Shaping a nanobody interface against a UPF0102 protein

How does a binder cover nonpolar side chains when charged and polar groups lie right beside them? This is the problem posed by the UPF0102 protein SAMN02745723_103111, from Enterobacterales. Its site is a helical face bearing cysteine, isoleucine and tyrosine, bordered by arginines and polar loops.

Target sequence: MDTIPSGTTRTGKITSHQVGACYEAIARRYLERSGLRFIDANIKYRGGELDLIMQDSDIWVFVEVRYRRNADYGHAADSVTWHKRQRLLYAAARWLAQRQLCLETTNCRFDVLAITGNQLQWLPNAFSADGST

Starting nanobody (VHH) sequence: EVQLVESGGGLVQAGGSLRLSCVASGIIVSNRMMAWYRQPPGNERDWVATILTTIPAYADSVKGRFTVSRDNAKNTLYLQMNSLEPEDTATYYCWDPNDQIWGQGTLVTVSS

Co-folded model of the target and the binder:
């Protein structure tokens, strides 16, 4: 089955980060309404990046924001690859180290927030920082 | 095919208000994320506001002054702009992120 591609492009150019801004803003608002506190966003390091950093009580929550068209891809649910996970772990460790914290001893978790069309799916603890790969 | 048509722009004095409209065809605005962007003269297009279902989000520069909403019966997205400042002068665009379709834009000029 074919996804219908966008048939009309009218004006302007827009960068991928400008596209991502609207999705990340919605993700942040959803998580805030769910009780999490906003800490920071769009943290970039050479070896990885963090989309959204929230706090759930005393737990640091590193949120990966993803957005998809309504196309069905067989790997959407498992889409955080081993390499992407390693880059997220690296970035989180760097961010915590700047605050004198260690990933292995700090109370933290990694969440995914997926937006497809008008559907928003929050996956808490999408992968573990300790003992799993 | 998807088409988005903006209207409601114009010249307004600082402190004034305008309501922009974006009439859609080929999609249903209530069942997807929709956004407003603006392009100030000589600059890049900047994100302004987004709405998904009942969740609105705003750029810091417009928070508290602008409100995004929609009217499902008219398949129309709105941007209510209050307390306008000269820095809000731009061409405003309605955007469908899912199909990556833009409207033609509507010019807003805010005079001091």
């Amino acid at each position: 089955m074919d996804t219908i591609p966008s048939g009309t492009t009218r004006t302007g150019k827009i960068t991928s980060h400008q596209v991502g801004a609207c999705y990340e803003a919605i993700a942040r608002r959803y998580l805030e309404r769910s009780g999490l506190r906003f800490i920071d966003a769009n943290i970039k390091y050479r070896g990885g990046e963090l989309d959204l950093i929230m706090q759930d009580s005393d737990i640091w929550v590193f949120v990966e924001v993803r957005y998809r068209r309504n196309a069905d891809y067989g790997h959407a649910a498992d889409s955080v690859t081993w390499h992407k996970r390693q880059r997220l772990l690296y970035a989180a460790a760097r961010w915590l180290a700047q605050r004198q914290l260690c990933l292995e001893t700090t109370n933290c978790r990694f969440d995914v927030l997926a937006i497809t069309g008008n559907q928003l799916q929050w996956l808490p603890n999408a992968f573990s920082a300790d003992g799993s790969t | 095919e998807v088409q988005l048509v903006e209207s409601g722009g114009g010249l307004v004095q600082a402190g004034g208000s305008l309501r922009l409209s974006c009439v859609a065809s080929g999609i249903i605005v209530s069942n997807r994320m929709m956004a407003w962007y603006r392009q100030p003269p000589g600059n890049e297009r900047d994100w302004v506001a987004t709405i998904l279902t009942t969740i609105p989000a705003y750029a810091d520069s417009v928070k508290g002054r602008f409100t995004v909403s929609r009217d499902n019966a008219k398949n129309t997205l709105y941007l209510q702009m209050n307390s306008l400042e000269p820095e809000d002068t731009a061409t405003y665009y309605c955007w469908d992120p899912n199909d990556q379709i833009w409207g033609q834009g509507t010019l807003v000029t805010v005079s001091s």

Numbering is sequential along each chain and follows no antibody scheme. Every structure and outcome here is a computational prediction, unconfirmed by experiment.

At the start, the binder's Met33 in CDR1 and Thr50, Leu52 and Ile55 in CDR2 gather around target Ile26, while CDR3 and the framework extend the contact. All replacements are in the binder, each made on the best design so far, called the working design.

The first design changes Thr54 to Asp and Ile55 to Leu; predicted binding is enhanced. Position 54 only grazes target Arg33, before and after. Leu55 gives up target Ile26 but stays against Arg29, Tyr30 and Arg33, whose carbon chains and ring can suit a nonpolar partner. Elsewhere, hydrogen bonds form to target Asn118 and Gln18. Neither replacement can be credited alone, and both enter the working design.

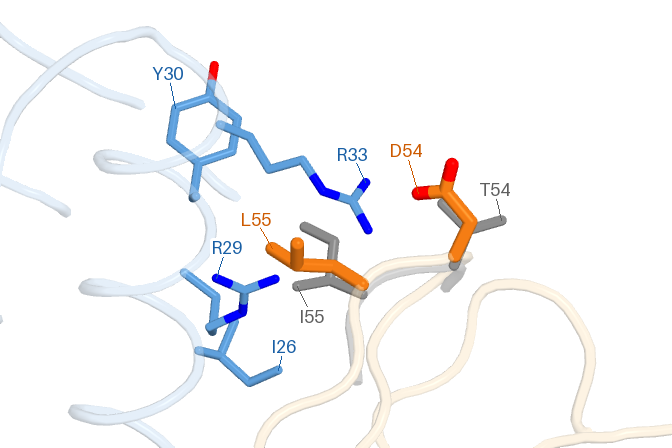
Thr54 to Asp and Ile55 to Leu, with old side chains gray, new ones orange, and target Ile26, Arg29, Tyr30 and Arg33 blue. In every panel, a dashed line is a polar contact in that particular model; only those that persist from model to model count as bonds in the text.

In the presence of Leu55 to Pro and Asp99 to Asn, modelled binding appears diminished. Pro55 loses target Tyr30, and the backbone of binder Pro56 loses its hydrogen bond to target Arg29, so consecutive prolines may constrain CDR2 awkwardly. Position 99 in CDR3 remains at the fringe of target Arg69.

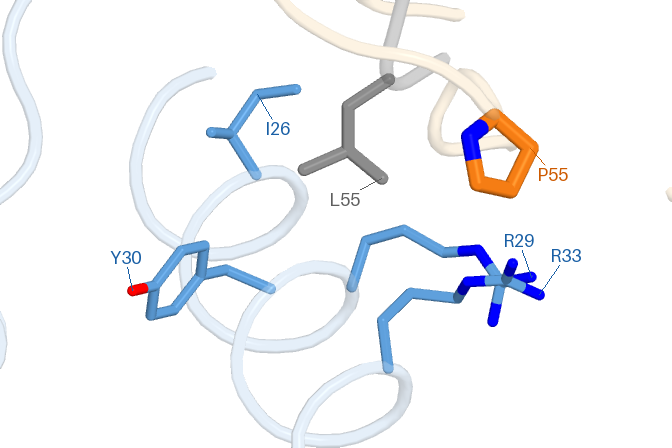
Leu55 to Pro, beside target Arg29, Tyr30 and Arg33.

The design with Leu55 to Trp and Gln100 to Glu is predicted to lower affinity. Both positions keep their partners, including target Arg69 for Glu100 in CDR3, so direct contacts do not explain the result. Elsewhere, binder Asp46 and Asn98 lose hydrogen bonds to target Gln18 and Arg69, respectively.

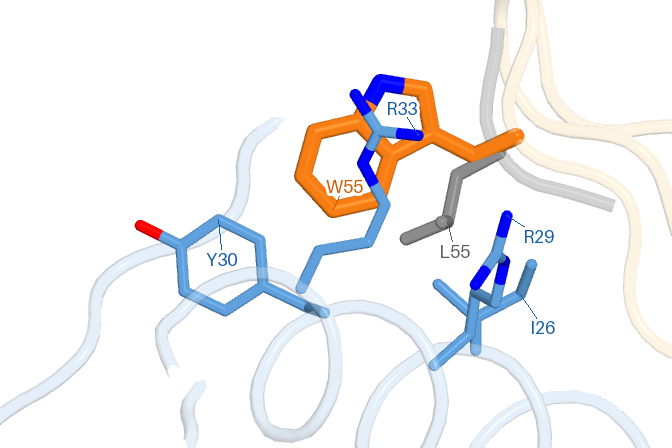
Leu55 to Trp, beside target Arg29, Tyr30 and Arg33.

Changing Leu55 to Phe and Pro56 to Phe leaves the predicted complex about as stable as before. Phe55 covers the same target residues as leucine, and position 56 retains its bond to target Arg29, which uses the backbone and need not depend on proline. The working design stays as it is.

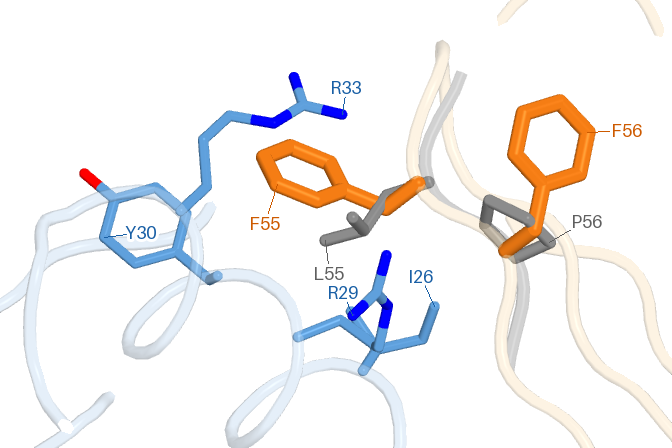
Leu55 to Phe and Pro56 to Phe, near target Arg29, Tyr30 and Arg33.

The next design changes Arg32 to Ile and Leu52 to Phe; computed binding is diminished. Ile32 in CDR1 still meets target Asn118, and Phe52 adds target Leu120 to Ile26 and Asn118. Wider contact brings no benefit here, and the contacts reveal no cause for the decline.

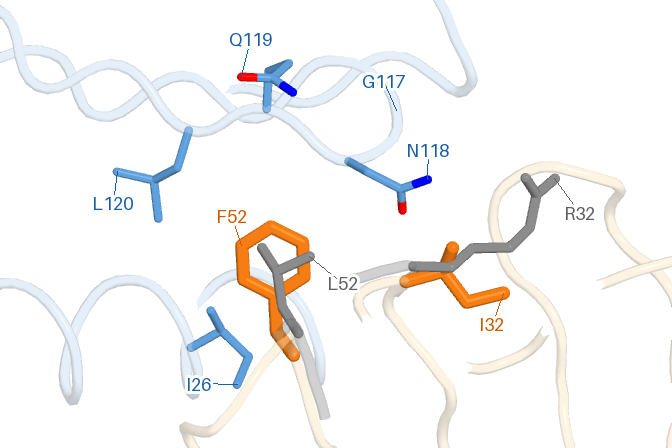
Arg32 to Ile and Leu52 to Phe, near target Ile26, Asn118 and Leu120.

With Thr50 to Leu and Leu55 to Asp, predicted binding appears greatly diminished, and the binder cannot be placed reliably. In the working design, Thr50 lies against target Cys22 and Ile26. Leucine may crowd that spot, or a carboxylate at 55 may be costly to bury despite the nearby arginines.

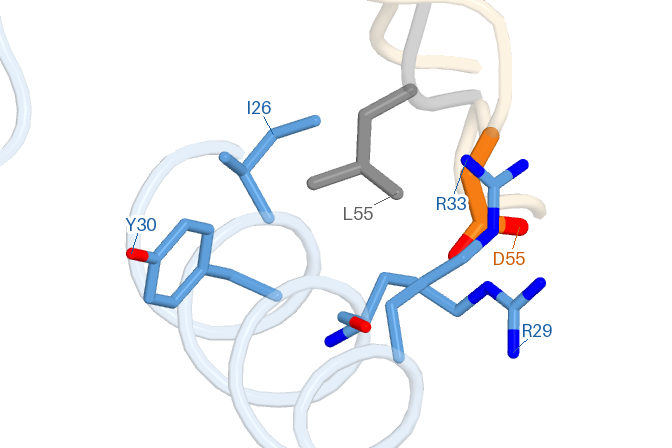
Leu55 to Asp, laid onto the working design's pose beside target Arg29, Tyr30 and Arg33.

The design with Asn31 to Asp and Leu55 to Met is expected to roughly preserve affinity. Asp31 in CDR1 bonds backbone to backbone with target Asn118, and flexible Met55 adds target Ile26 to leucine's partners. However, binder Met33 and Asp46 lose their hydrogen bonds, perhaps offsetting the gains. Neither replacement is kept.

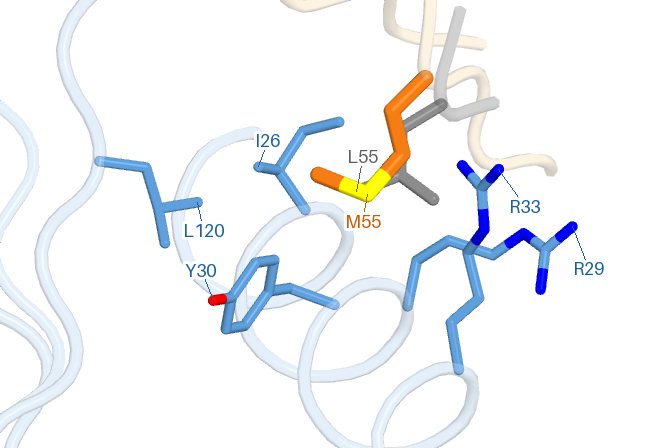
Leu55 to Met, among target Ile26, Arg29, Tyr30 and Arg33.

Changing Asn31 to Gly and Met33 to Phe stabilizes the modelled complex. Position 31 stays marginal to target Asn118. Phe33 keeps target Tyr23, Ile26 and the backbone bond to Asn118 while adding Cys22, suggesting that a flat, nonpolar ring fills this patch well. Binder Arg45 also gains a hydrogen bond to the backbone of target Thr11. The replacements share the credit and join the working design.

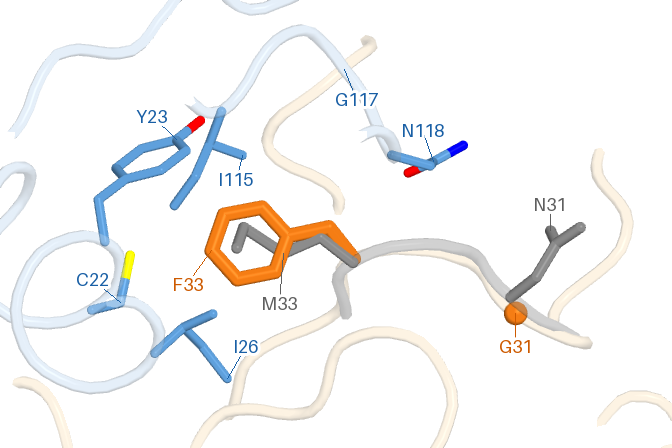
Asn31 to Gly and Met33 to Phe, near target Cys22, Tyr23, Ile26 and Asn118.

Another design changes Phe33 to Tyr and Ala57 to Asp; predicted binding is sharply diminished, with no dependable arrangement of the chains. Ala57 in CDR2 ordinarily rests against target Ala25 and Ile26. Both replacements thus bring polar groups to largely nonpolar contacts, and either could be responsible.

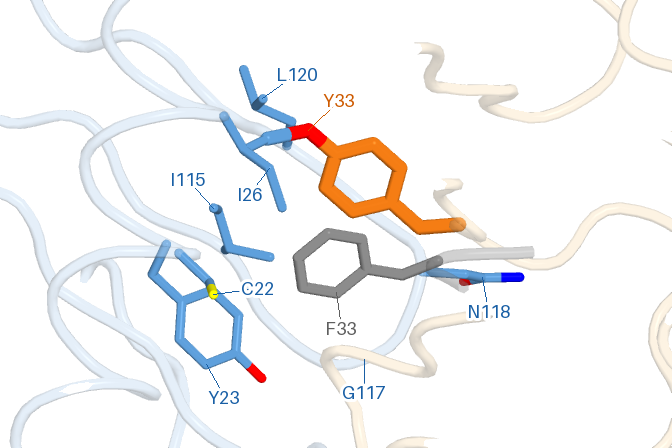
Phe33 to Tyr, with target Cys22, Tyr23 and Ile26.

In the presence of Phe33 to Trp and Thr50 to Ile, computed binding appears much weaker. Trp33 reaches target Ile115 and bonds to the backbone of Gly117, but leaves Cys22. Ile50 keeps threonine's partners, while binder Leu52 comes away from target Ile26. The added bulk may push neighbors out of place.

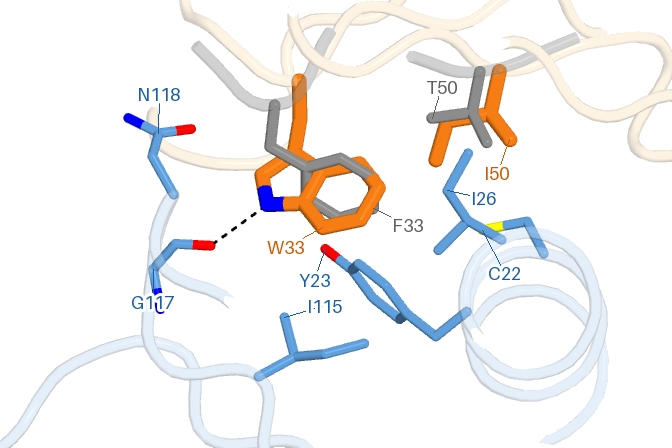
Phe33 to Trp and Thr50 to Ile, near target Cys22, Ile26, Ile115 and Gly117.

The design with Arg32 to Gln and Asn98 to Gln is predicted to lower affinity. Gln32 gains a hydrogen bond to target Asn118, and Gln98 in CDR3 keeps the old contacts while adding a backbone bond to target Arg69. Binder Arg45 loses its bond to target Thr11, but these shifts do not clearly explain the outcome.

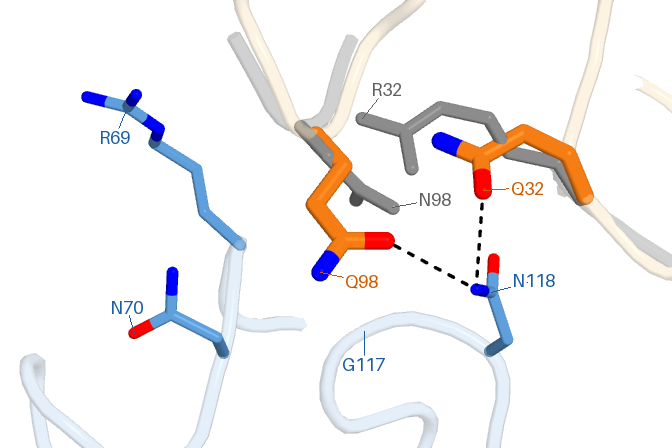
Arg32 to Gln and Asn98 to Gln, near target Arg69, Gly117 and Asn118.

Changing Gly31 to Tyr and Pro97 to Phe destabilizes the predicted complex. Where proline makes little contact, Phe97 in CDR3 lies against target Val19, Cys22 and Tyr23. Tyr31 gains a backbone bond to target Asn118, but binder Phe33 and Asn98 lose their bonds to it, possibly a poor exchange.

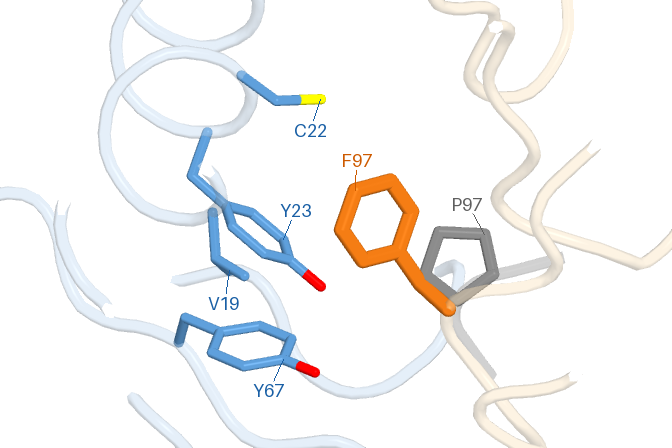
Pro97 to Phe, beside target Val19, Cys22 and Tyr23.

The next design changes Gly31 to Lys and Phe33 to Tyr; modelled binding is greatly diminished, and no trustworthy complex emerges. Tyr33 again accompanies a large decline, suggesting that its hydroxyl fits poorly near target Cys22, Tyr23 and Ile26, though the lysine may also contribute.

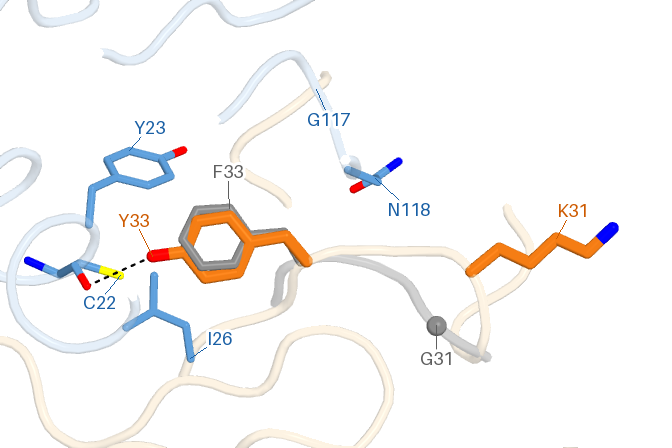
Gly31 to Lys and Phe33 to Tyr, with target Cys22, Tyr23, Ile26 and Asn118.

With Arg32 to Trp and Leu52 to Ser, predicted binding appears far weaker, and the binder's position is uncertain. Small, polar serine probably cannot replace leucine against target Ile26, Asn118 and Leu120. Tryptophan also adds a bulky ring where arginine scarcely meets the target.

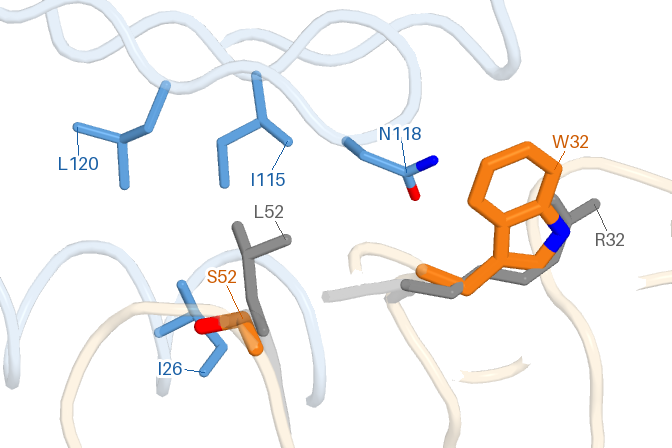
Arg32 to Trp and Leu52 to Ser, laid onto the working design's pose near target Ile26, Asn118 and Leu120.

The design with Phe33 to Met and Thr50 to Tyr is expected to lower affinity greatly, and it yields no reliable placement. Earlier working designs accommodate Met33, so suspicion falls mainly on Tyr50, whose ring may be too large for the space at target Cys22 and Ile26.

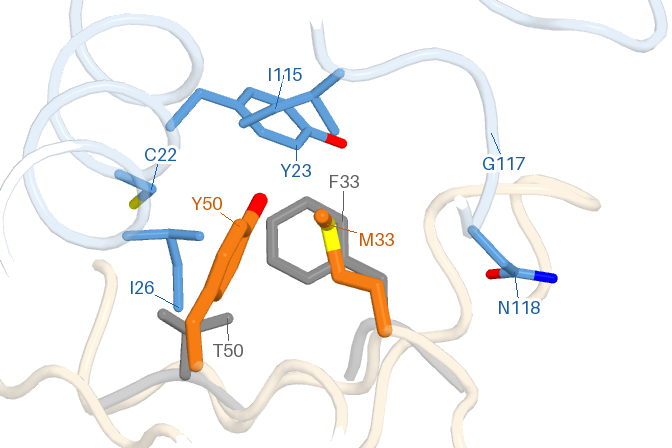
Phe33 to Met and Thr50 to Tyr, with target Cys22, Tyr23 and Ile26.

Changing Pro97 to Asn and Asn98 to Leu destabilizes the computed complex. Asn97 gains hydrogen bonds to target Tyr23 and the Gly117 backbone. Leu98, lacking a side-chain amide, leaves target Gly117 and Asn118 for Asn70, and binder Arg45 loses its bond to target Thr11. These losses may outweigh the gains.

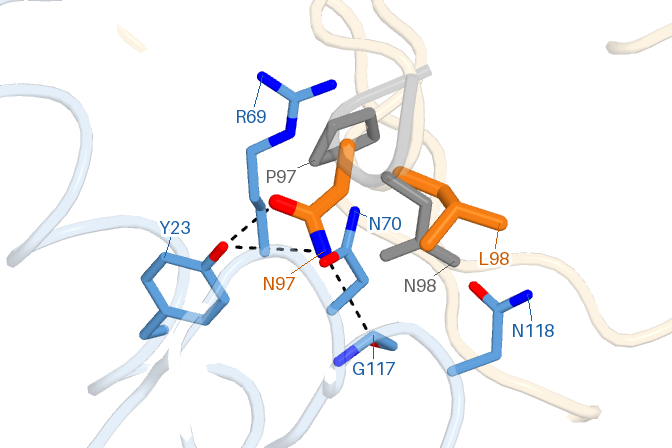
Pro97 to Asn and Asn98 to Leu, near target Tyr23, Asn70, Gly117 and Asn118.

Another design changes Pro56 to Thr and Ala57 to Val; predicted binding is diminished. Val57 adds target Arg29 to Ala25 and Ile26, but position 56 loses its backbone bond to that arginine, and binder Leu52 loses target Leu120. The branched side chains may shift how CDR2 sits.

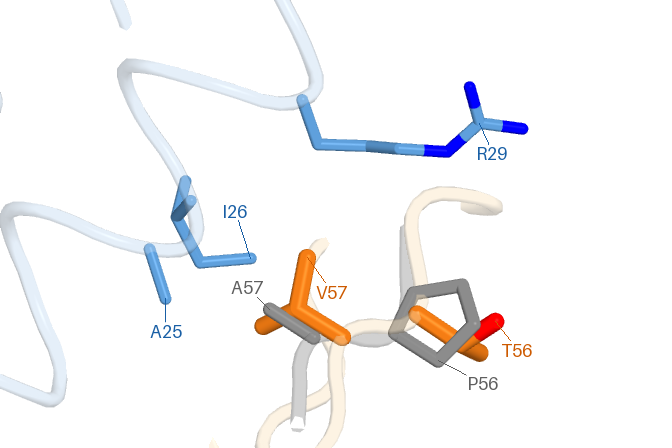
Pro56 to Thr and Ala57 to Val, beside target Ala25, Ile26 and Arg29.

The best design overall carries Asn31 to Gly, Met33 to Phe, Thr54 to Asp and Ile55 to Leu. It is predicted to bind far better than the starting nanobody, with a confidently modelled interface in which Asp54 forms a salt bridge to target Arg33.

Final sequence: EVQLVESGGGLVQAGGSLRLSCVASGIIVSGRFMAWYRQPPGNERDWVATILTDLPAYADSVKGRFTVSRDNAKNTLYLQMNSLEPEDTATYYCWDPNDQIWGQGTLVTVSS

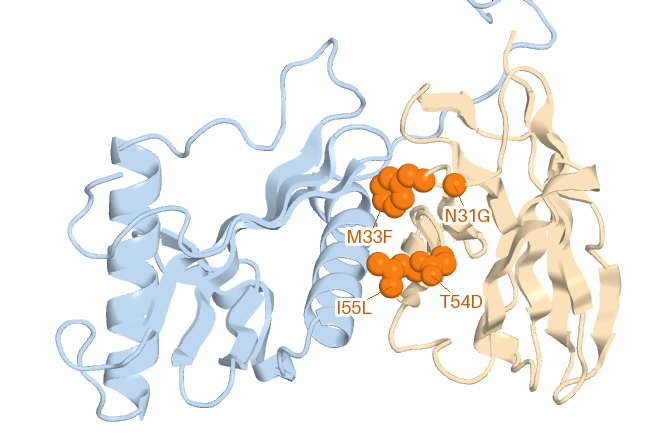
The whole final complex, with the target pale blue, the binder pale orange and side chains that differ from the start as orange spheres.

For this target, the predictions favor a closely fitted, mostly nonpolar center: binder Phe33, a small Thr50, an aliphatic Leu52 and a compact Ala57 around target Ile26. Binder position 55 suits leucine, with methionine or phenylalanine apparently tolerated, next to an acidic residue at 54. The favored design also keeps hydrogen bonds from binder Pro56 to target Arg29 and from binder Phe33 and Asn98 to target Asn118. The binder's Tyr37, Trp47, Trp95 and Trp102 supply further aromatic contact, though their importance is untested.

Because the replacements come in pairs, advice on single positions remains an inference. In the binder, the predictions argue against enlarging Thr50, putting tyrosine or tryptophan at 33, moving from leucine to serine or phenylalanine at 52, placing aspartate at 55 or 57, and using proline or tryptophan at 55. They favor preserving the central fit over simply adding contacts around it.